Antibody Binder Design Against a C-Type Cytochrome

The target is a C-type cytochrome from a Gammaproteobacteria bacterium: MAKKEPAPAAQPEPAPVAAPATAQPAGGGAELFVSKACSSCHGADANTPLMPAYPKLAGQNSQYLAQQMRDIKSGARNHGQTMVMKGVIAGVSDDEIQAIADWLGTL

The starting antibody Fv, numbered sequentially along each chain: VH: QVQLVESGGVVVQPGGSLRLSCAASGFTFDDDVMHWVRQAPGKGLEWVSLIMDILDYIHYSDSVKGRFTISRDNSKNSLYLQMNSLRTEDTALYYCAKIDFLSFAYMYFDAWGQGTLVTVSS VL: QSVLTQPPSASGTPGQRVTISCSGSSANIRYYFVNWYQHLPGTAPKLLIYSNDKRPSGVPDRFSGSKSGTSASLAISGLQSEDEADYYCAALEEGEPVVFGGGTKLTVL

Every structure and binding outcome here is a prediction, with no experimental measurement behind it.

1. Q: With light Y32→N, is predicted binding tightened or loosened? A: Loosened, by the look of it. In CDR-L1, light Y32 lies against target S39 and S40 and hydrogen-bonds to the backbone of target A44. The candidate cannot be placed reliably, so its contacts are unknown, but asparagine is probably too short to do both jobs. The starting design remains the parent, the best design so far.

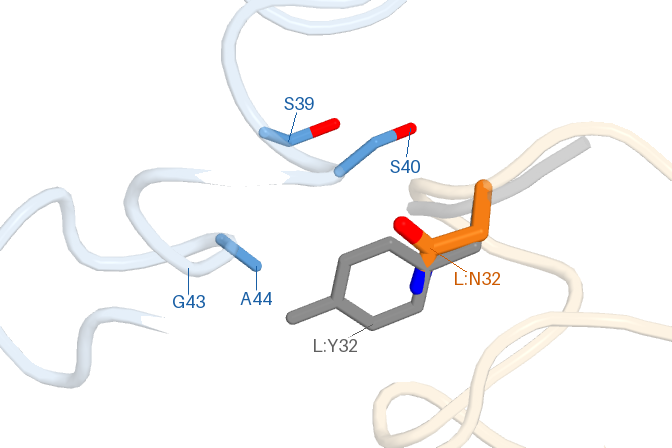
Light Y32→N laid onto the parent's pose near target S39, S40 and A44, with the old side chain gray, the new one orange and target residues blue. The close-ups each come from a single predicted structure, whose polar contacts are dashed; a bond that most other predictions lack is treated as absent in the text.

2. Q: Is heavy L55→Q/Y57→W expected to make the antibody bind better? A: Yes, predicted binding goes up. In CDR-H2, heavy Q55 keeps the leucine's contacts with target M51, Y54, Q81 and V84. Heavy W57 touches target L50 as well as the M51 that tyrosine reached, while heavy F104 loses M51. The larger ring may cover this hydrophobic patch better, though neither edit can be credited alone. Both are carried forward.

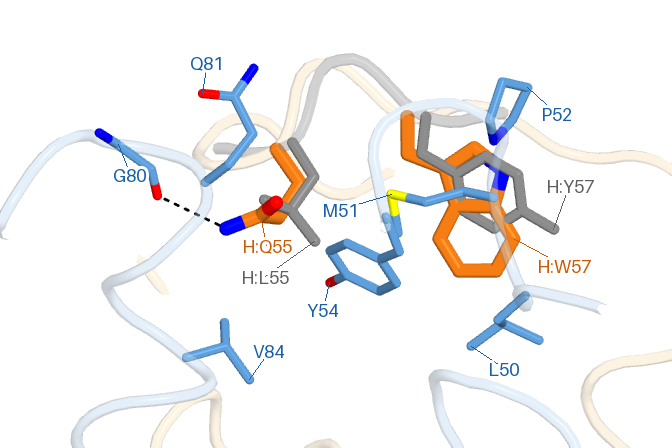
Heavy L55→Q/Y57→W with target L50, M51, Y54, Q81 and V84.

3. Q: Is heavy F101→V/light Y32→P predicted to be affinity-enhancing, affinity-reducing or affinity-neutral? A: Strongly affinity-reducing, as modelled. In CDR-H3, heavy F101 only grazes target V84, and valine meets target M83 instead. Light P32 touches target V34 but gives up tyrosine's contacts with S39, S40 and A44. The antibody moves, and light Y31 loses target S39 and A44 too. The disrupted light loop is a likely cause, though the heavy edit may contribute.

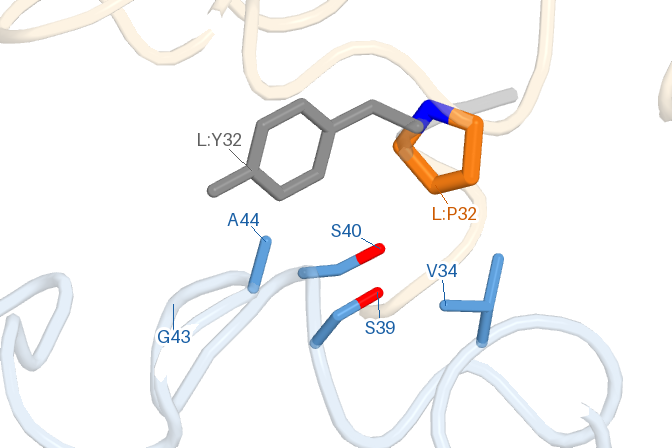
Light Y32→P with target V34, S39, S40 and A44.

4. Q: Does heavy F101→M tighten or loosen modelled binding? A: Seemingly neither. Methionine rests against target M83 and V84, where phenylalanine only brushed V84. A flexible hydrophobic chain appears to serve as well as the ring, and the added contact brings no clear benefit. The parent keeps heavy F101.

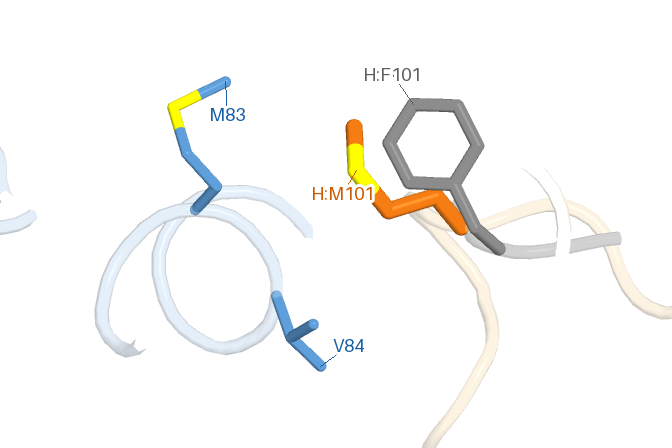
Heavy F101→M with target M83 and V84.

5. Q: Does light Y31→W/Y32→N improve predicted binding? A: No, it is expected to bind far worse. Light W31 preserves tyrosine's contact with target A44 and the backbone hydrogen bond to target S39, and adds target V34. Light N32, however, scarcely reaches S39 and S40 and loses the bond to A44, and the antibody settles differently. Asparagine was already unfavorable in candidate 1, but tryptophan's share of the loss is not isolated.

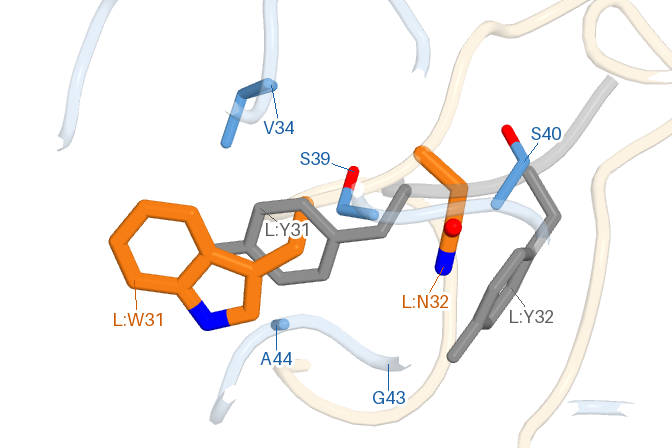
Light Y31→W/Y32→N with target V34, S39, S40 and A44.

6. Q: Is heavy A105→G/light Y31→F expected to enhance affinity, reduce it or leave it alone? A: Reduce it, in the model. Heavy G105 in CDR-H3 retains the backbone hydrogen bond to target S40, and light F31 retains the contacts with target S39 and A44, although the binding position shifts. These contacts do not explain the loss. Glycine's flexibility or the missing tyrosine hydroxyl could be responsible.

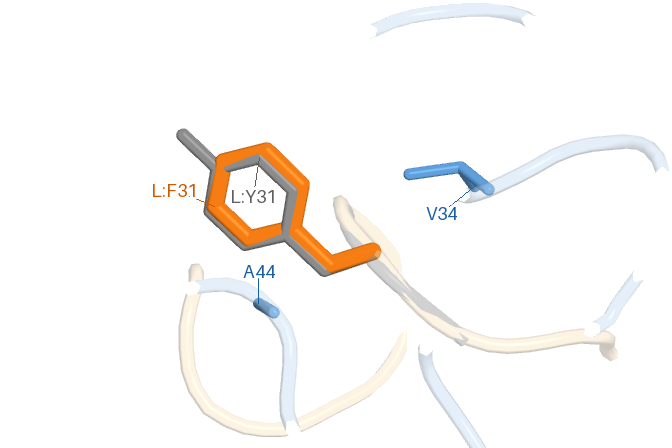
Light Y31→F near target V34 and A44, with the parent laid onto the candidate's pose.

7. Q: With heavy A105→K, is predicted binding tightened or loosened? A: Greatly loosened, by the look of it. Heavy A105 sits close enough to target S40 to hydrogen-bond through the backbone. With lysine, no dependable binding arrangement emerges. A long, charged side chain probably finds neither room nor a charge partner here.

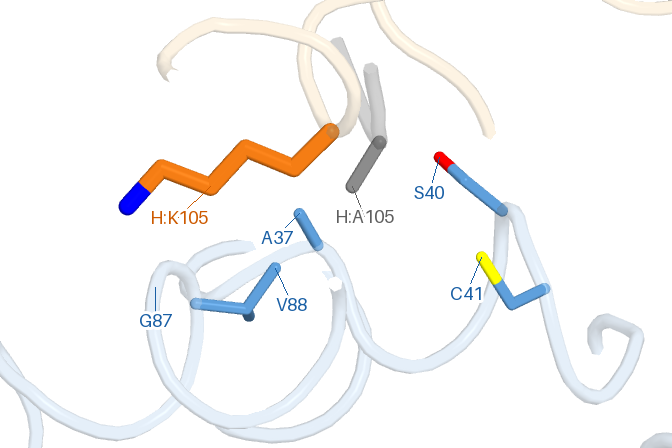
Heavy A105→K laid onto the parent's pose near target A37, S40, C41 and V88.

8. Q: Should heavy F104→H make the antibody bind better? A: No, predicted binding is worse. Heavy F104 in CDR-H3 nestles against target C41, L50 and V84. Histidine keeps V84 and hydrogen-bonds to target Y54, but loses C41 and L50. As the antibody shifts, heavy L102 gains target M83 and heavy Q55 loses target Y54 and V84. The new polar bond apparently cannot repay the lost hydrophobic packing.

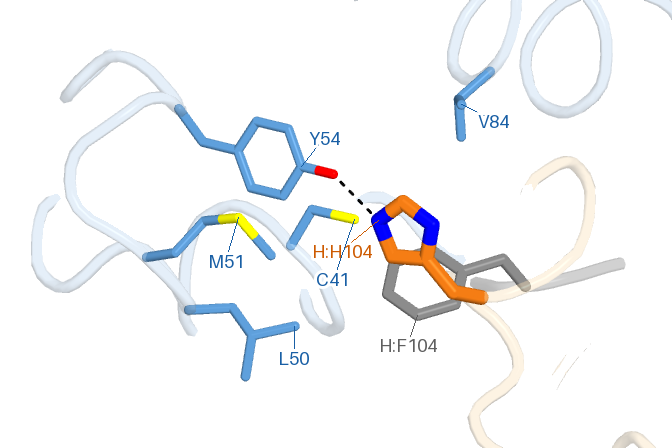
Heavy F104→H with target C41, L50, Y54 and V84.

9. Q: Is heavy M52→L predicted to be affinity-enhancing, affinity-reducing or affinity-neutral? A: Strongly affinity-reducing, as computed. Heavy M52 in CDR-H2 has only a glancing contact with target V84, yet the leucine candidate cannot be positioned with any certainty. So faint a contact does not account for the result. Perhaps unbranched methionine supports the loop's shape in a way leucine cannot.

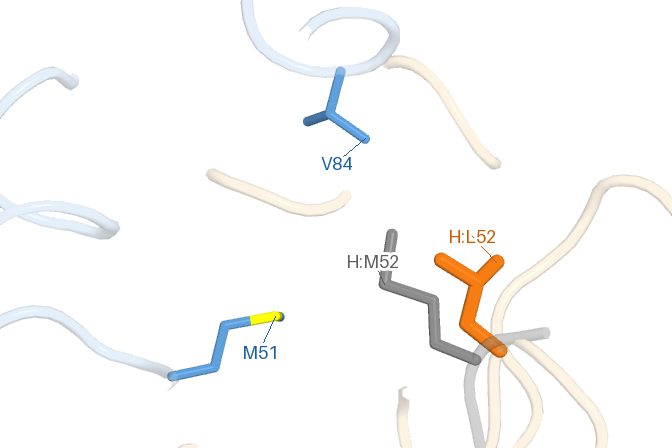
Heavy M52→L laid onto the parent's pose near target M51 and V84.

10. Q: Does light Y32→K tighten or loosen modelled binding? A: It appears to loosen it. Lysine still lies along target S39 and S40, but the hydrogen bond to the target A44 backbone disappears and the antibody moves. Length alone seems insufficient, perhaps because tyrosine's rigid ring also holds its hydroxyl in place for that bond.

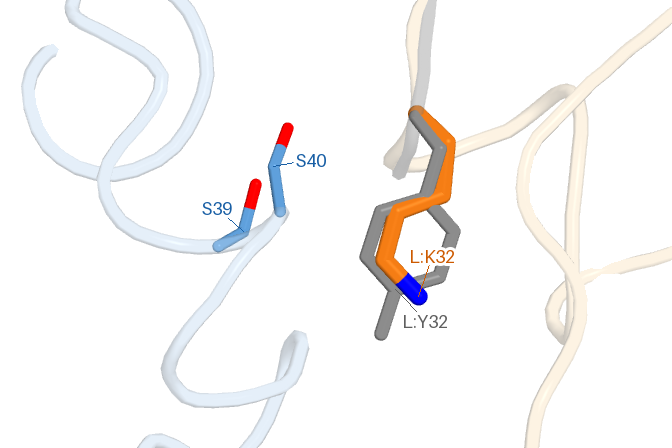
Light Y32→K near target S39 and S40, with the parent laid onto the candidate's pose.

11. Q: Does light P97→F improve predicted binding? A: Yes, it goes up. Light P97 in CDR-L3 has no consistent contact with the target. Phenylalanine just reaches target L50, and heavy M107 now meets target S40. Since the direct contact is faint, the ring may help mainly by filling space and adjusting the neighboring CDR-H3. This candidate becomes the parent.

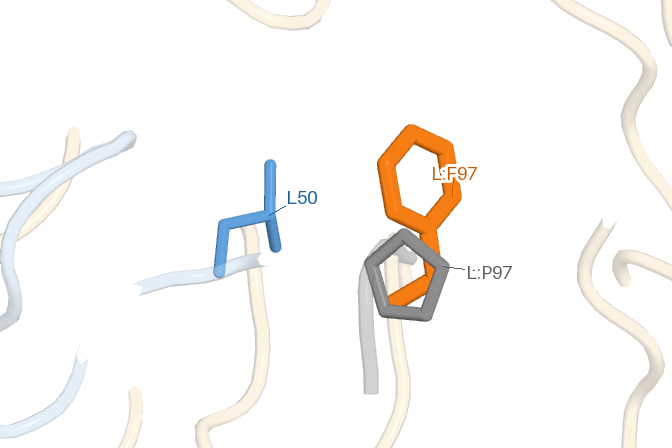
Light P97→F with target L50.

12. Q: Is heavy W57→Y/light Y32→V expected to enhance affinity, reduce it or leave it alone? A: Reduce it sharply, in the model. The edits replace the tryptophan covering target L50 and M51 and the tyrosine holding target S39, S40 and A44. No trustworthy placement is found. Both sites get smaller side chains, and valine cannot supply the hydroxyl's hydrogen bond, but their separate costs are unknown.

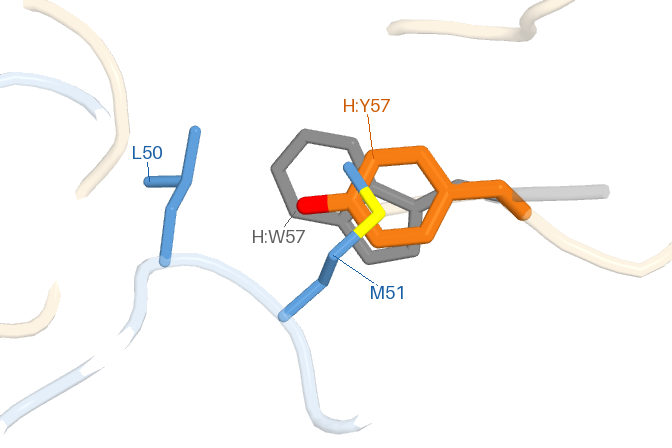
Heavy W57→Y laid onto the parent's pose near target L50 and M51.

13. Q: With heavy W57→K, is predicted binding tightened or loosened? A: Much loosened, by the look of it. Lysine keeps target M51 and reaches target A53, but lets go of target L50. In the shifted complex, heavy Q55 loses target M51, while heavy L50 gains it and light F97 presses closer to target L50. A narrow, charged chain seems a poor substitute for a broad ring on this nonpolar patch.

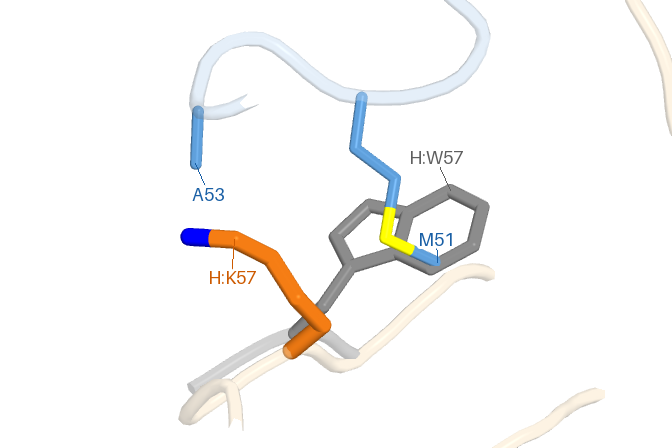
Heavy W57→K near target M51 and A53, with the parent laid onto the candidate's pose.

14. Q: Is heavy A105→P expected to make the antibody bind better? A: No, predicted binding stays about the same. Proline keeps the backbone hydrogen bond to target S40 and adds contacts with target C41, V84 and V88, with some repositioning of the antibody. The site seems to accept a compact nonpolar residue, though the extra packing yields no net gain. Heavy A105 stays.

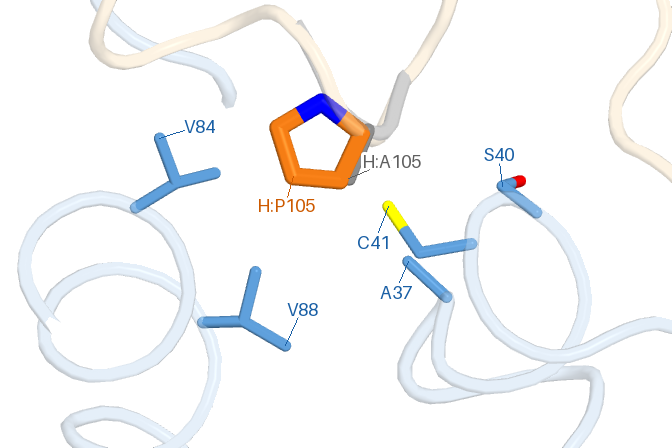
Heavy A105→P near target S40, C41, V84 and V88, with the parent laid onto the candidate's pose.

15. Q: On the current parent, is light Y32→N predicted to be affinity-enhancing, affinity-reducing or affinity-neutral? A: Affinity-reducing, as modelled. Asparagine only skims target S39 and S40, the bond to target A44 is gone, and the antibody shifts. This echoes candidate 1, suggesting that gains elsewhere do not make the tyrosine dispensable.

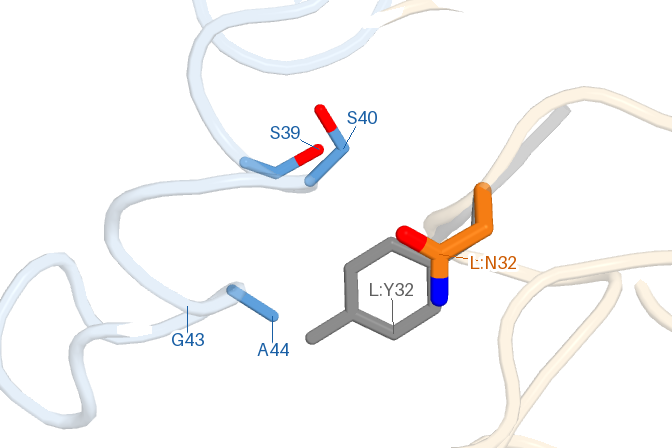
Light Y32→N with target S39, S40, G43 and A44.

16. Q: Does light F33→L tighten or loosen modelled binding? A: It appears to tighten it. In CDR-L1, leucine touches target S35 and A37 just as phenylalanine does, so the contacts alone offer no explanation. A smaller hydrophobic side chain may fit more comfortably against these small residues at the end of a helix. The edit is carried forward.

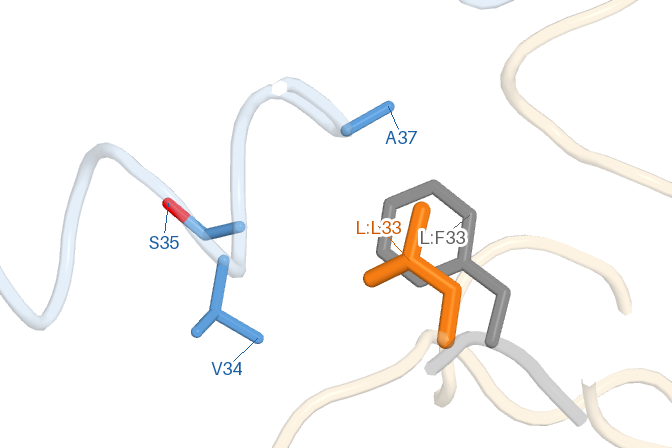
Light F33→L with target V34, S35 and A37.

17. Q: Does light Y31→M improve predicted binding? A: No, it is expected to bind far worse. Light Y31 rests on target A44 and makes a backbone hydrogen bond to target S39. Methionine loses that bond and instead lies along target G43, A44, D45 and T48, bonding backbone to backbone with A44. The antibody takes up a different pose altogether, which suggests that tyrosine helps hold the loop in register.

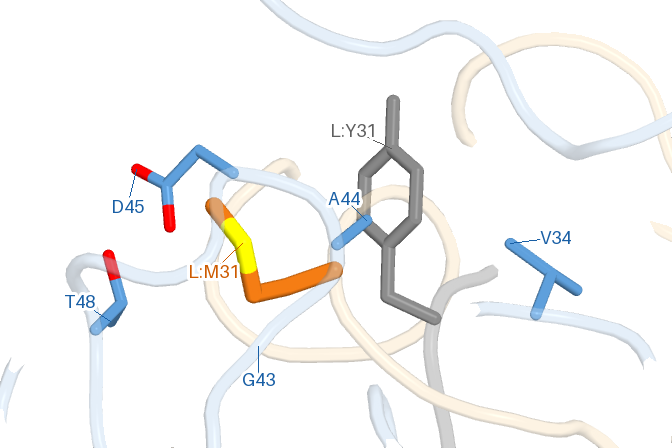
Light Y31→M with target G43, A44, D45 and T48.

The best design overall is candidate 16, which carries heavy L55→Q/Y57→W and light F33→L/P97→F. It has a confidently modelled interface and is predicted to bind far better than the start.

Its sequence: VH: QVQLVESGGVVVQPGGSLRLSCAASGFTFDDDVMHWVRQAPGKGLEWVSLIMDIQDWIHYSDSVKGRFTISRDNSKNSLYLQMNSLRTEDTALYYCAKIDFLSFAYMYFDAWGQGTLVTVSS VL: QSVLTQPPSASGTPGQRVTISCSGSSANIRYYLVNWYQHLPGTAPKLLIYSNDKRPSGVPDRFSGSKSGTSASLAISGLQSEDEADYYCAALEEGEFVVFGGGTKLTVL

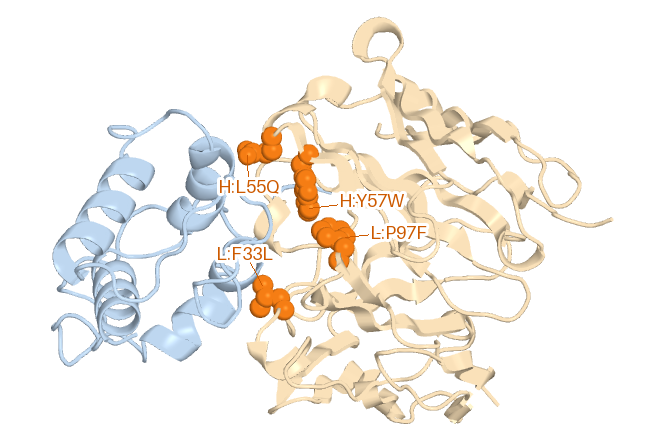
The whole final complex, with the target pale blue, the antibody pale orange and side chains that differ from the start as orange spheres.

On the target's nonpolar patch of L50, M51, M83 and V84, the predictions favor broad hydrophobic side chains: tryptophan at heavy 57, alongside glutamine at heavy 55, and phenylalanine at heavy 104. Heavy I54 and F101 cover target M83, and methionine serves about equally at heavy 101. At the fringe, they favor methionine at heavy 52 and phenylalanine at light 97, despite little direct contact.

Around target S39, S40 and A44, the predictions favor tyrosines at light 31 and 32, especially the ring and hydroxyl of light Y32. Heavy 105 suits a compact alanine or proline whose backbone bonds to target S40, which heavy M107 and light L92 also touch. Leucine is preferred to phenylalanine at light 33, against target S35 and A37, with heavy Y106 also meeting A37.

The predictions argue against replacing either of these light tyrosines, and against lysine at heavy 57 or 105, histidine at heavy 104 and leucine at heavy 52. Extra contacts alone are no sign of better predicted binding, particularly when the antibody has to move to make them.